# Reworking an antibody Fv against a Ruegeria DUF4157 protein

The target is a DUF4157 domain-containing protein from unclassified Ruegeria, and the sequence shown may be one domain of it. The binder is an antibody Fv, a heavy and a light variable domain. All the structures and binding outcomes here were computed; none was measured in a laboratory.

Target sequence: MKTEEAEKIVKGLRNKKAKTKAIKDEIVGTKATKLDKKLTESLGGVLGADLSGVRIHTGGNAADLCKSLSAKAFTNGKDIYFAKSSDAKNNKLIAHELTHVVQQANGRMPKPMKGKVLVSK

Starting design: VH: QVQLQQSGSEMARPGASVKLPCKASGDTLFYGISHWVKQRHGHGPEWIGNIDLVLEITNYAEKFKNKVTLTVDRSSRTVYMHLSRLTSEDSAVYYCTRFVGTYYSDYWGQGTSLTVSS VL: DILMTQTPLSLPVSLGDQASISCRSSQNAKNIFGYNALEWYLQRPGQSPKLLIYKASNLYSGVPDRFSGSGSGTDFTLKISRVEAEDLGIYYCFQNLNTPSTFGGGTKLEIK

Predicted starting complex, target first:
């Protein structure tokens, strides 16, 4: 993702806030991958954050939890969970979720409590 | 190379307001977080607040919430700190910074010396 | 607010000495990304603070390798293996975990 594209996506989210929602079950069985290095650099630059610790999750019960949350994805700290593997490779959706992770880390959004996750539309 | 340009000295009367600029040069992207720091003569630095240059999200220490407002003008690549209802307690050096997390780049202005006197 | 407590307040040295400065935070400095949001700065008279160490132990670009940082959680240490004249000044630890970010009280490194 080019830095100019990342900036445009992040600016579009400036006034949008995610909400904390309860999850029905523990998150189990997901596979985690590291954030792509080029994406880490471009989004981290734009967001003013070191994103190297971020993990992208698919599989396990992630799809079922997303369905119960009426969302394509949710976050818990540095971990982002996608319902579909194709969405986990979509740089625009990743940028959307990472903006909320950074907002949460900067204290703008509630930190997740046990049994709760951050959800955006 | 990013350089943060601040005015060297500012003077104001009690009760007035002042707008302290922090202009970035050599920075075509203008990303990251700008932190602001107050330092009275003979004292340690004190964190005032910050602003995210893209999201424009602000955070302030409680002590400064009713004193300070941070704004950004992307077209001039300038962050402004607005101080209101000035008193002699506001006389200090004010530093602006720029933090860019991915590269862990930390840039500091040379500071603006604000003097509030009758 | 997170209180940052530095010791000692003043550290007299001879050039070439080792120096060790302690910083304790009132809360665990580890953020949601799993690293310590703890920085060390040096301020010389009439200058802005200069970053030395970030994430508790990472040496900032251009800083001499005689500086090192260690610690995790609540207890942190800055060490200088061989003090040089340019190292004199006031050292501050700084947490950037939560709003408000806070500085320690400072440690003045000065010649005996």
């Amino acid at each position: 993702m080019k830095t100019e594209e990342a900036e445009k996506i992040v600016k579009g989210l400036r006034n949008k806030k995610a909400k904390t929602k309860a999850i029905k079950d523990e998150i189990v069985g997901t596979k985690a991958t590291k954030l792509d290095k080029k994406l880490t650099e471009s989004l981290g630059g734009v967001l003013g954050a070191d994103l190297s610790g971020v993990r992208i999750h698919t599989g396990g019960n992630a799809a079922d939890l997303c369905k119960s949350l009426s969302a394509k994805a949710f976050t818990n700290g540095k971990d982002i969970y996608f319902a579909k593997s194709s969405d986990a490779k979509n740089n625009k959706l990743i940028a959307h979720e990472l903006t909320h992770v950074v907002q949460q880390a900067n204290g703008r959004m509630p930190k997740p409590m046990k049994g709760k996750v951050l959800v955006s539309k | 190379q990013v350089q943060l340009q601040q005015s060297g000295s500012e003077m104001a009367r009690p009760g007035a307001s002042v707008k302290l600029p922090c202009k970035a040069s050599g920075d075509t992207l203008f990303y990251g977080i700008s932190h602001w720091v107050k330092q009275r003569h003979g004292h340690g630095p004190e964190w005032i607040g910050n602003i995210d240059l893209v999201l424009e999200i602000t955070n302030y220490a409680e002590k400064f919430k009713n004193k300070v407002t941070l704004t950004v003008d992307r077209s001039s690549r300038t962050v402004y700190m607005h101080l209101s209802r000035l008193t002699s307690e506001d006389s200090a050096v004010y530093y602006c910074t720029r933090f860019v997390g991915t590269y862990y780049s930390d840039y500091w202005g040379q500071g603006t010396s604000l003097t509030v006197s009758s | 607010d997170i209180l940052m407590t530095q010791t000692p307040l003043s550290l007299p040295v001879s050039l070439g000495d080792q120096a060790s400065i302690s910083c304790r935070s009132s809360q665990n400095a580890k953020n949601i990304f799993g690293y310590n949001a703890l920085e060390w700065y040096l301020q010389r008279p009439g200058q802005s603070p200069k970053l030395l160490i970030y994430k508790a132990s990472n040496l900032y670009s251009g800083v001499p390798d005689r500086f090192s940082g260690s610690g995790s959680g609540t207890d942190f240490t800055l060490k200088i293996s061989r003090v040089e004249a340019e190292d004199l000044g006031i050292y501050y630890c700084f947490q950037n975990l939560n709003t408000p970010s806070t500085f320690g009280g400072g440690t003045k490194l000065e010649i005996k």

Numbering runs sequentially along each chain. H: and L: mark the binder's heavy and light chains; residues without a prefix belong to the target.

In the starting model, the heavy chain covered much of the site. H:Y31 lay against T3, G45 and V46, H:V54 and H:L55 met V10, and H:I57 rested on Q103. H:E56 formed a salt bridge with R14, and H:R74 formed one with E7. From the light chain, L:I32 and L:F33 reached G77, K78 and A105, while L:K55 paired with D50.

Each design below was built on the template, meaning the best design up to that point.

## H:D52P and H:V54E

If H:D52P and H:V54E were made together, the binder was predicted to bind the target worse. Both sit in CDR-H2. H:D52 had only grazed L47, while H:V54 packed against V10 and V46. The model did not settle on a trustworthy placement for the new side chains, so contacts cannot explain the result. Setting a charged glutamate beside two valines may have contributed. The template was unchanged.

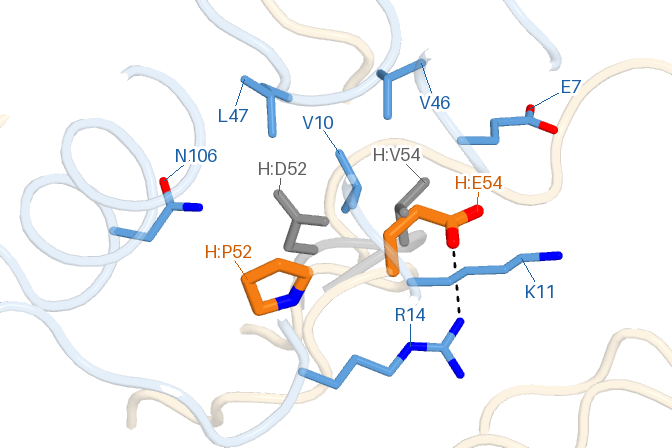
Close-up of H:D52P and H:V54E near V10, V46 and L47, with the old side chains in gray, the new ones in orange and the target in blue. Only one of the repeated predictions is pictured each time, with dashes for its possible hydrogen bonds; the text counts only contacts that most of the models share.

## H:Y31I and L:K55Y

The short version for H:Y31I with L:K55Y: likely worse binding. H:Y31, in CDR-H1, had covered T3, G45 and V46, and L:K55, in CDR-L2, had held a salt bridge with D50. Again the new contacts could not be modelled reliably. Tyrosine has no positive charge to offer D50, a possible cost, but the pair was not separated here. Neither replacement was kept.

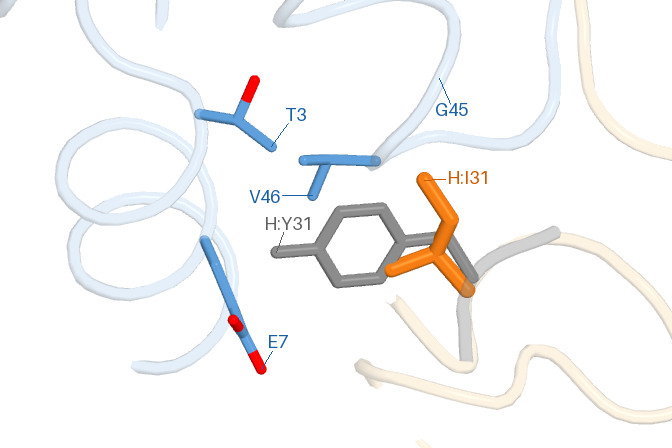
Close-up of H:Y31I, laid onto the earlier design's pose, with T3, E7, G45 and V46.

## H:D52N and H:T102S

The entry for H:D52N with H:T102S listed its predicted effect on binding as favorable, by a large margin. In CDR-H2, H:N52 hydrogen-bonded to the backbone of L47, which H:D52 had barely met. In CDR-H3, H:T102 had hydrogen-bonded to the backbone of T40 and G45 and touched E41; H:S102 held no steady contact. H:I57 gained N106, and H:Y103 gained G48 and A49. The new bond from H:N52 may have helped, though the two effects were not isolated. Both replacements entered the template.

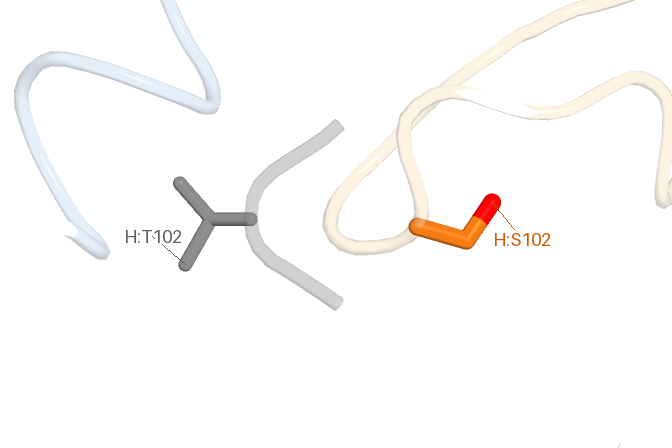
Close-up of H:T102S, with the old binder laid onto the new pose and no target residue close enough to be drawn.

## H:Y31I

Variant H:Y31I was now tried alone on the binder; affinity was predicted to be increased relative to the template. H:I31 kept the contacts with G45 and V46 and exchanged T3 for E7. Elsewhere, H:N59 gained R108 while H:Y103 lost G48 and A49. A compact hydrophobic side chain probably suits V46. The earlier, weaker pairing therefore casts some suspicion on L:K55Y, although the template had changed in between. H:I31 was carried forward.

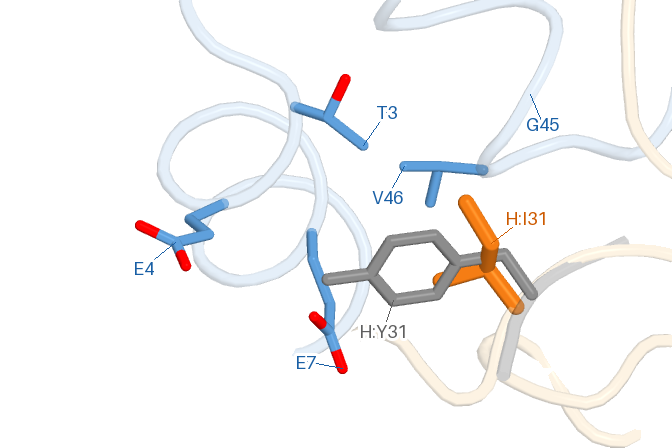
Close-up of H:Y31I with T3, E7, G45 and V46.

## H:V54M and H:I57T

H:V54M with H:I57T was unfavorable for predicted binding, and strongly so. H:M54 kept all of the valine's neighbors: E7, V10, K11 and V46. H:I57, also in CDR-H2, had packed against Q103 and N106, whereas H:T57 only brushed N106 and G107. Light-chain contacts with M109 and R108 disappeared too, despite new hydrogen bonds from H:S102 to the backbone of E41 and G45. Threonine's smaller, more polar side chain may have been the weak point, but the pair leaves that open. The template stayed put.

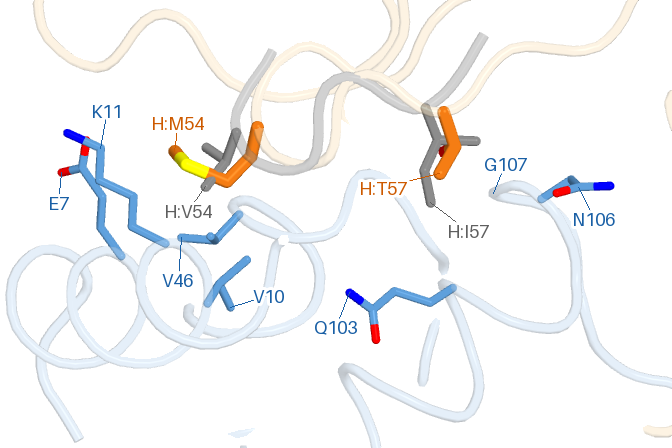
Close-up of H:V54M and H:I57T with V10, V46, Q103, N106 and G107.

## H:I33V, H:L55E, H:Y103F and L:S101A

Consider H:I33V, H:L55E, H:Y103F and L:S101A together, which tended to leave predicted binding alone. H:V33 touched G48 more lightly than isoleucine had. H:E55 kept V10, gave up L47 and Q103, and formed a salt bridge with R108. H:F103 still packed against E41, while L:A101 lost a hydrogen bond to R108. The hydrogen bond from H:N52 to L47 also vanished. The new charge pairing may have offset some losses. None of the four was adopted.

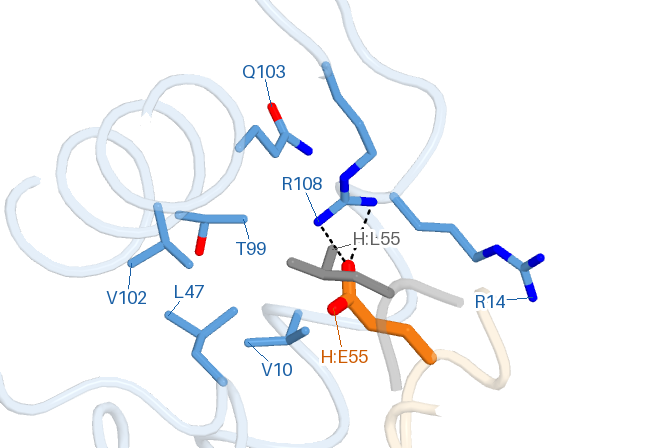
Close-up of H:L55E with V10, L47, Q103 and R108.

## H:Y103P

If H:Y103P was made, the binder was expected to bind the target worse. H:Y103, in CDR-H3, had packed against E41; proline kept no steady contact there. H:I31 also lost E7 and H:L55 lost L47, while the backbone of H:V54 gained a hydrogen bond to R14. The likely reason is the loss of the large aromatic side chain beside E41. Tyrosine remained in the template.

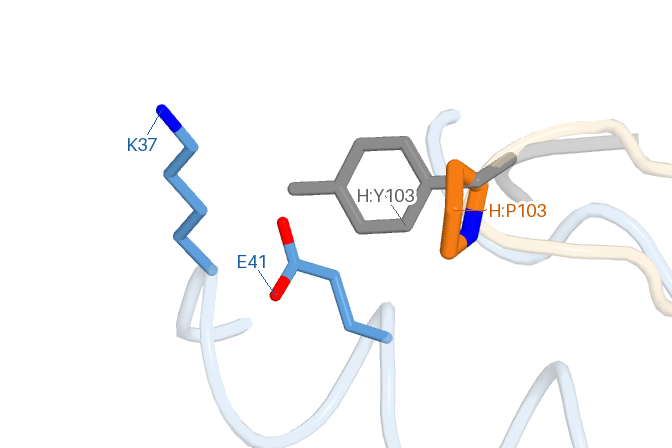
Close-up of H:Y103P with K37 and E41.

## H:G32S and L:I32S

The short version for H:G32S with L:I32S: likely worse binding. In CDR-H1, H:S32 added side-chain hydrogen bonds to the backbone of G45 and G48 and touched V46, yet neighboring H:I31 lost E7, G45 and V46. In CDR-L1, L:I32 had packed along M109, P110, K111 and P112; L:S32 kept only a hydrogen bond to the backbone of P110. Small, polar serine probably covered that stretch poorly, though the shares of the two were not resolved. Both were dropped.

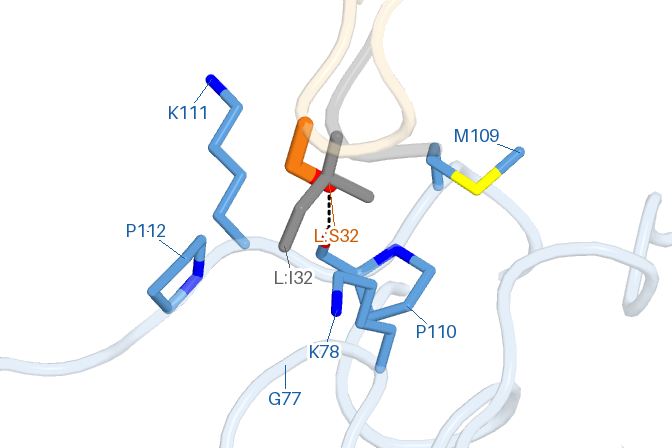
Close-up of L:I32S with M109, P110, K111 and P112.

## H:Y103T and L:N98Q

The entry for H:Y103T with L:N98Q listed its predicted effect on binding as unfavorable. H:T103 made no steady contact where tyrosine had met E41. In CDR-L3, the backbone of L:N98 had hydrogen-bonded to R108, which L:Q98 scarcely reached. H:I31 lost E7 and H:N59 lost R108. Threonine lacks tyrosine's aromatic ring, a plausible part of the cost, but the light-chain replacement may share it. The template did not change.

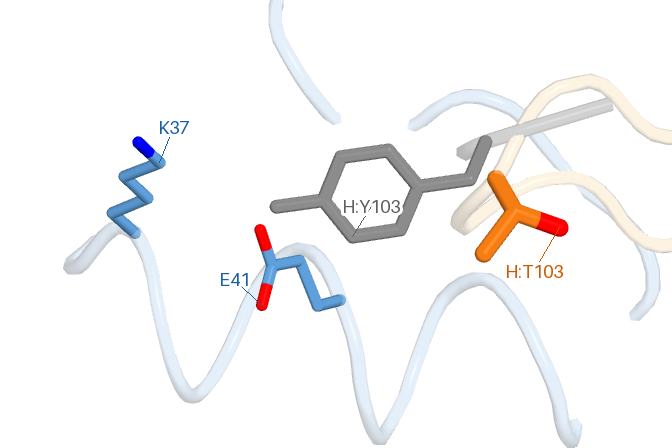
Close-up of H:Y103T with K37 and E41.

## L:Y35L

Variant L:Y35L was made alone on the binder; affinity was predicted to be matched to the template. L:Y35, in CDR-L1, had packed against D50, while leucine made only faint contact with D50 and S52. Contacts from H:N59, L:N31 and L:N98 to R108 and M109 also went missing. The contacts alone would suggest a loss, so they do not explain the steady result. Tyrosine was retained for now.

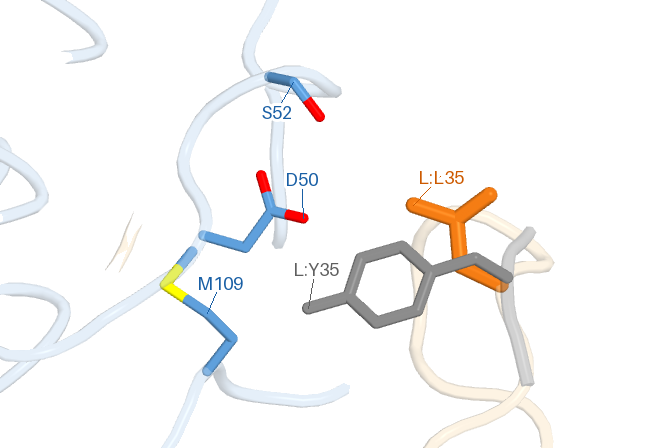
Close-up of L:Y35L with D50, S52 and M109.

## H:V100L and L:F33Y

H:V100L with L:F33Y was favorable for predicted binding. H:L100, in CDR-H3, grazed G45 just as valine had. In CDR-L1, L:Y33 held the same neighbors as phenylalanine: G53, V54, K78 and M109. Elsewhere H:L55 gained T99 and H:V54 lost E7. These small shifts do not account for the gain, nor do they show which replacement mattered. Both joined the template.

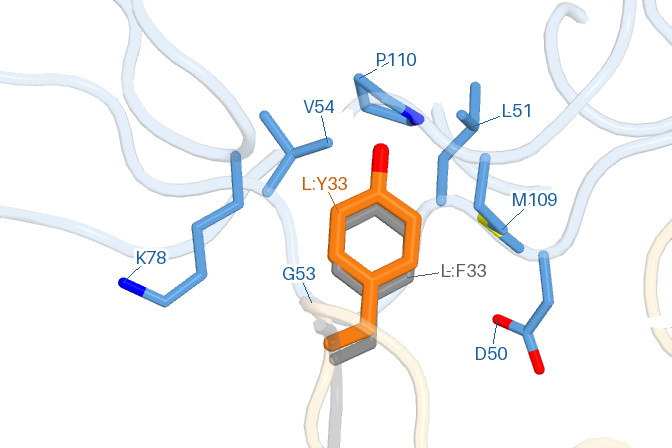
Close-up of L:F33Y with G53, V54, K78 and M109.

## H:V54G

Consider H:V54G, which tended to leave predicted binding alone. The valine's packing on V10, K11 and V46 disappeared, and the glycine backbone hydrogen-bonded to R14. H:N52 gained G107 and H:L55 gained V102, but H:R74 lost its salt bridge with E7 and H:N59 its hydrogen bond to N106. The gains may have balanced the losses. Valine stayed.

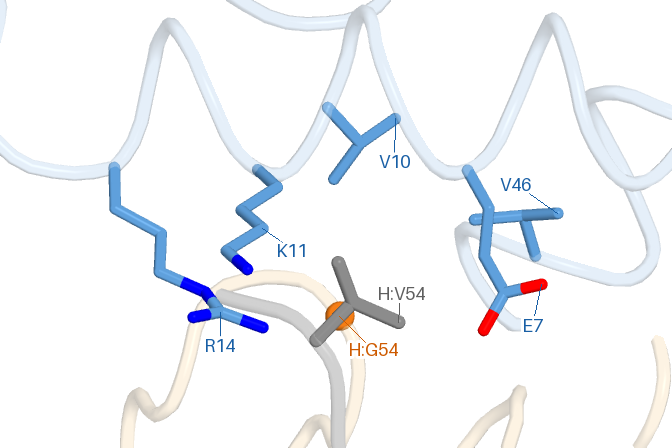
Close-up of H:V54G with V10, K11, R14 and V46.

## H:S105L, L:I32F, L:Y35L and L:P100T

If H:S105L, L:I32F, L:Y35L and L:P100T were made together, the binder was predicted to bind the target better. L:F32 kept G77 and P112, let go of P110 and gained V101, Q104 and A105. L:L35 still packed against D50. Neither H:105 nor L:100 had steady target contact before or after. H:I57 gained R108, while H:L55 lost T99 and Q103. The larger, aromatic L:F32 plausibly helped, but no single replacement can be credited. All four were carried forward.

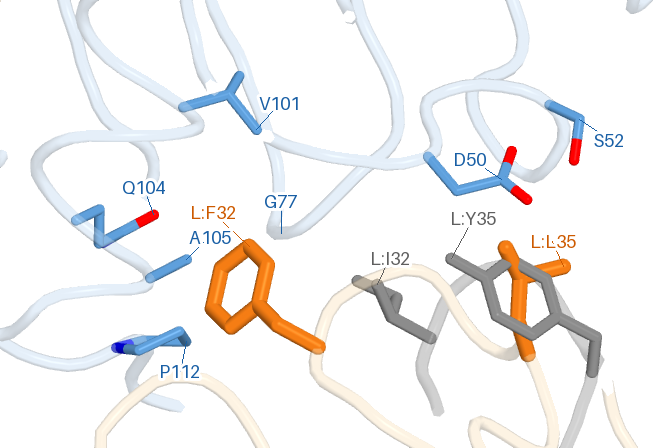
Close-up of L:I32F and L:Y35L, with the old binder laid onto the new pose, near D50, G77, V101, Q104, A105 and P112.

## L:Y33I and L:L35T

The short version for L:Y33I with L:L35T: likely much worse binding. L:Y33 had packed against A49, L51 and V102; L:I33 met D50 and G53 instead. L:T35 lost the leucine's contact with D50. H:V54 and H:L55 also lost contacts, including those with R14. Isoleucine has no aromatic ring, which may matter here, although L:L35T could have contributed. The template was kept.

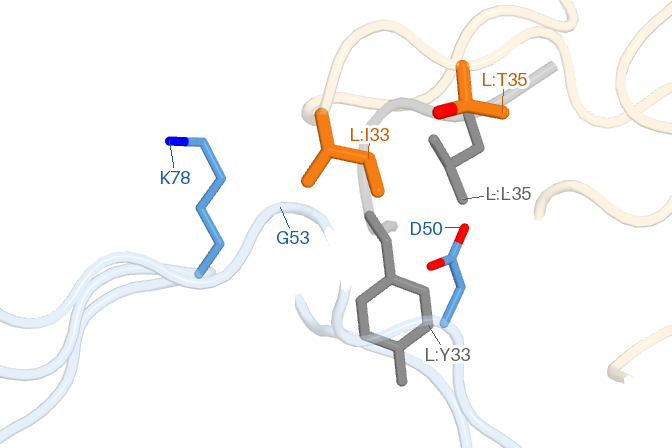
Close-up of L:Y33I and L:L35T, with the old binder laid onto the new pose, near D50, G53 and K78.

## H:Y104E and L:Y33F

The entry for H:Y104E with L:Y33F listed its predicted effect on binding as null. H:Y104, in CDR-H3, had packed against D50 and hydrogen-bonded to it; H:E104 made no steady contact. L:F33 kept A49 and L51 and added V54, V101 and A105 while losing V102. H:Y103 lost E41. The aromatic ring retained at L:33 may have helped to offset the losses. Neither replacement was carried on.

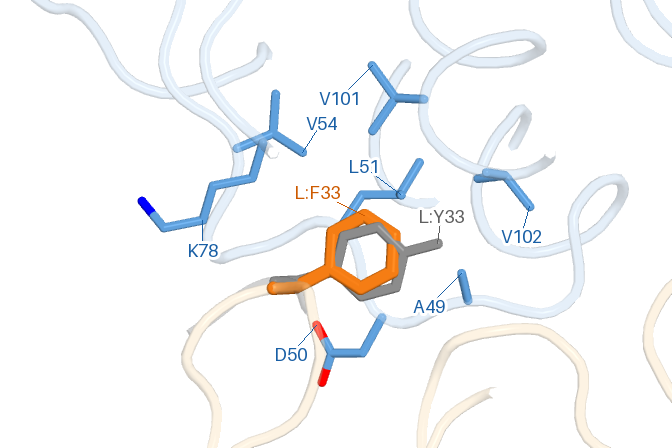
Close-up of L:Y33F with A49, L51, V54, V101 and V102.

## H:I33V and H:I57R

Variant H:I33V with H:I57R was made on the binder; affinity was predicted to be strongly decreased relative to the template. H:V33 still packed against G48. H:I57 had spanned Q103, N106 and R108, but H:R57 kept only Q103. The whole pose shifted, and H:Y103 lost E41. Putting a positive charge near R108 is a likely problem, though the pair was not split. Both isoleucines stayed.

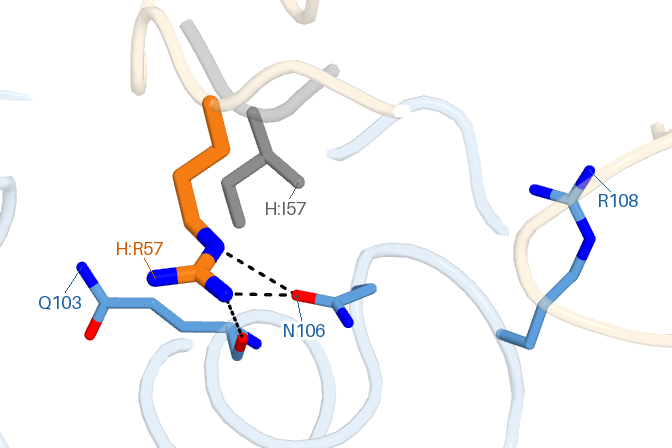
Close-up of H:I57R with Q103, N106 and R108.

## H:E56L and L:Y33D

H:E56L with L:Y33D was unfavorable for predicted binding, by a large margin. H:L56, in CDR-H2, still touched R14 but could not maintain the salt bridge. L:D33 formed a new one with K78 while giving up A49, L51 and V102. One charge pairing was thus exchanged for another, and the lost aromatic packing may have tipped the balance. The two effects remain entangled, and the template stood.

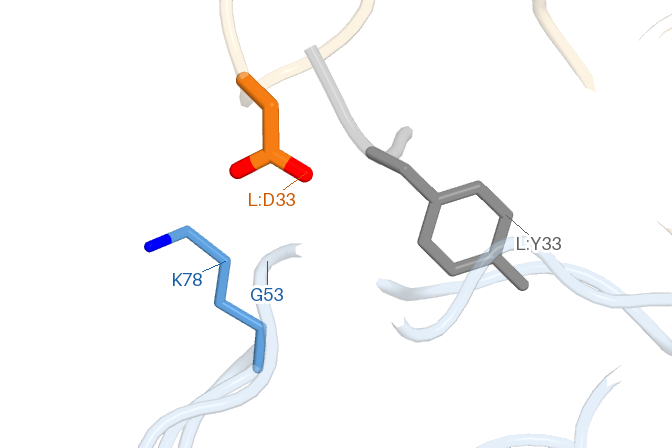
Close-up of L:Y33D, with the old binder laid onto the new pose, near G53 and K78.

## The final design

The best design was the one completed by H:S105L, L:I32F, L:Y35L and L:P100T. It also carried H:Y31I, H:D52N, H:V100L, H:T102S and L:F33Y, and was predicted to bind far better than the start.

Final design: VH: QVQLQQSGSEMARPGASVKLPCKASGDTLFIGISHWVKQRHGHGPEWIGNINLVLEITNYAEKFKNKVTLTVDRSSRTVYMHLSRLTSEDSAVYYCTRFLGSYYLDYWGQGTSLTVSS VL: DILMTQTPLSLPVSLGDQASISCRSSQNAKNFYGLNALEWYLQRPGQSPKLLIYKASNLYSGVPDRFSGSGSGTDFTLKISRVEAEDLGIYYCFQNLNTTSTFGGGTKLEIK

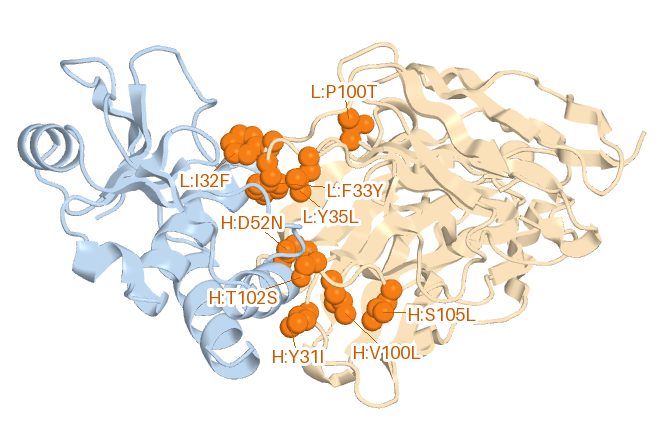
The whole final complex, with the target in pale blue, the binder in pale orange and the side chains that differ from the start as orange spheres.

## What this target wants from a binder

The predictions favor a compact hydrophobic residue at H:31, against G45 and V46; isoleucine there is the clearest single gain. At H:52, asparagine looks promising for its hydrogen bond to the backbone of L47, though it arrived with H:T102S. H:57 seems to want a hydrophobic side chain across Q103, N106 and R108: designs with threonine or arginine there fared far worse, each with a companion replacement.

In CDR-L1, the predictions favor an aromatic residue at L:33, near A49 and L51. Tyrosine and phenylalanine both served, while isoleucine and aspartate appeared only in much weaker pairs. A large hydrophobic residue looks suitable at L:32, and serine a poor choice. L:35 accepted leucine.

At H:103, an aromatic residue facing E41 is the safer choice, and proline should be avoided. Keeping H:E56 opposite R14 and L:K55 opposite D50 is sensible, but neither was tested alone. H:54 is more forgiving: even glycine was tolerated, so its packing on V10 and V46 appears less critical than it looks.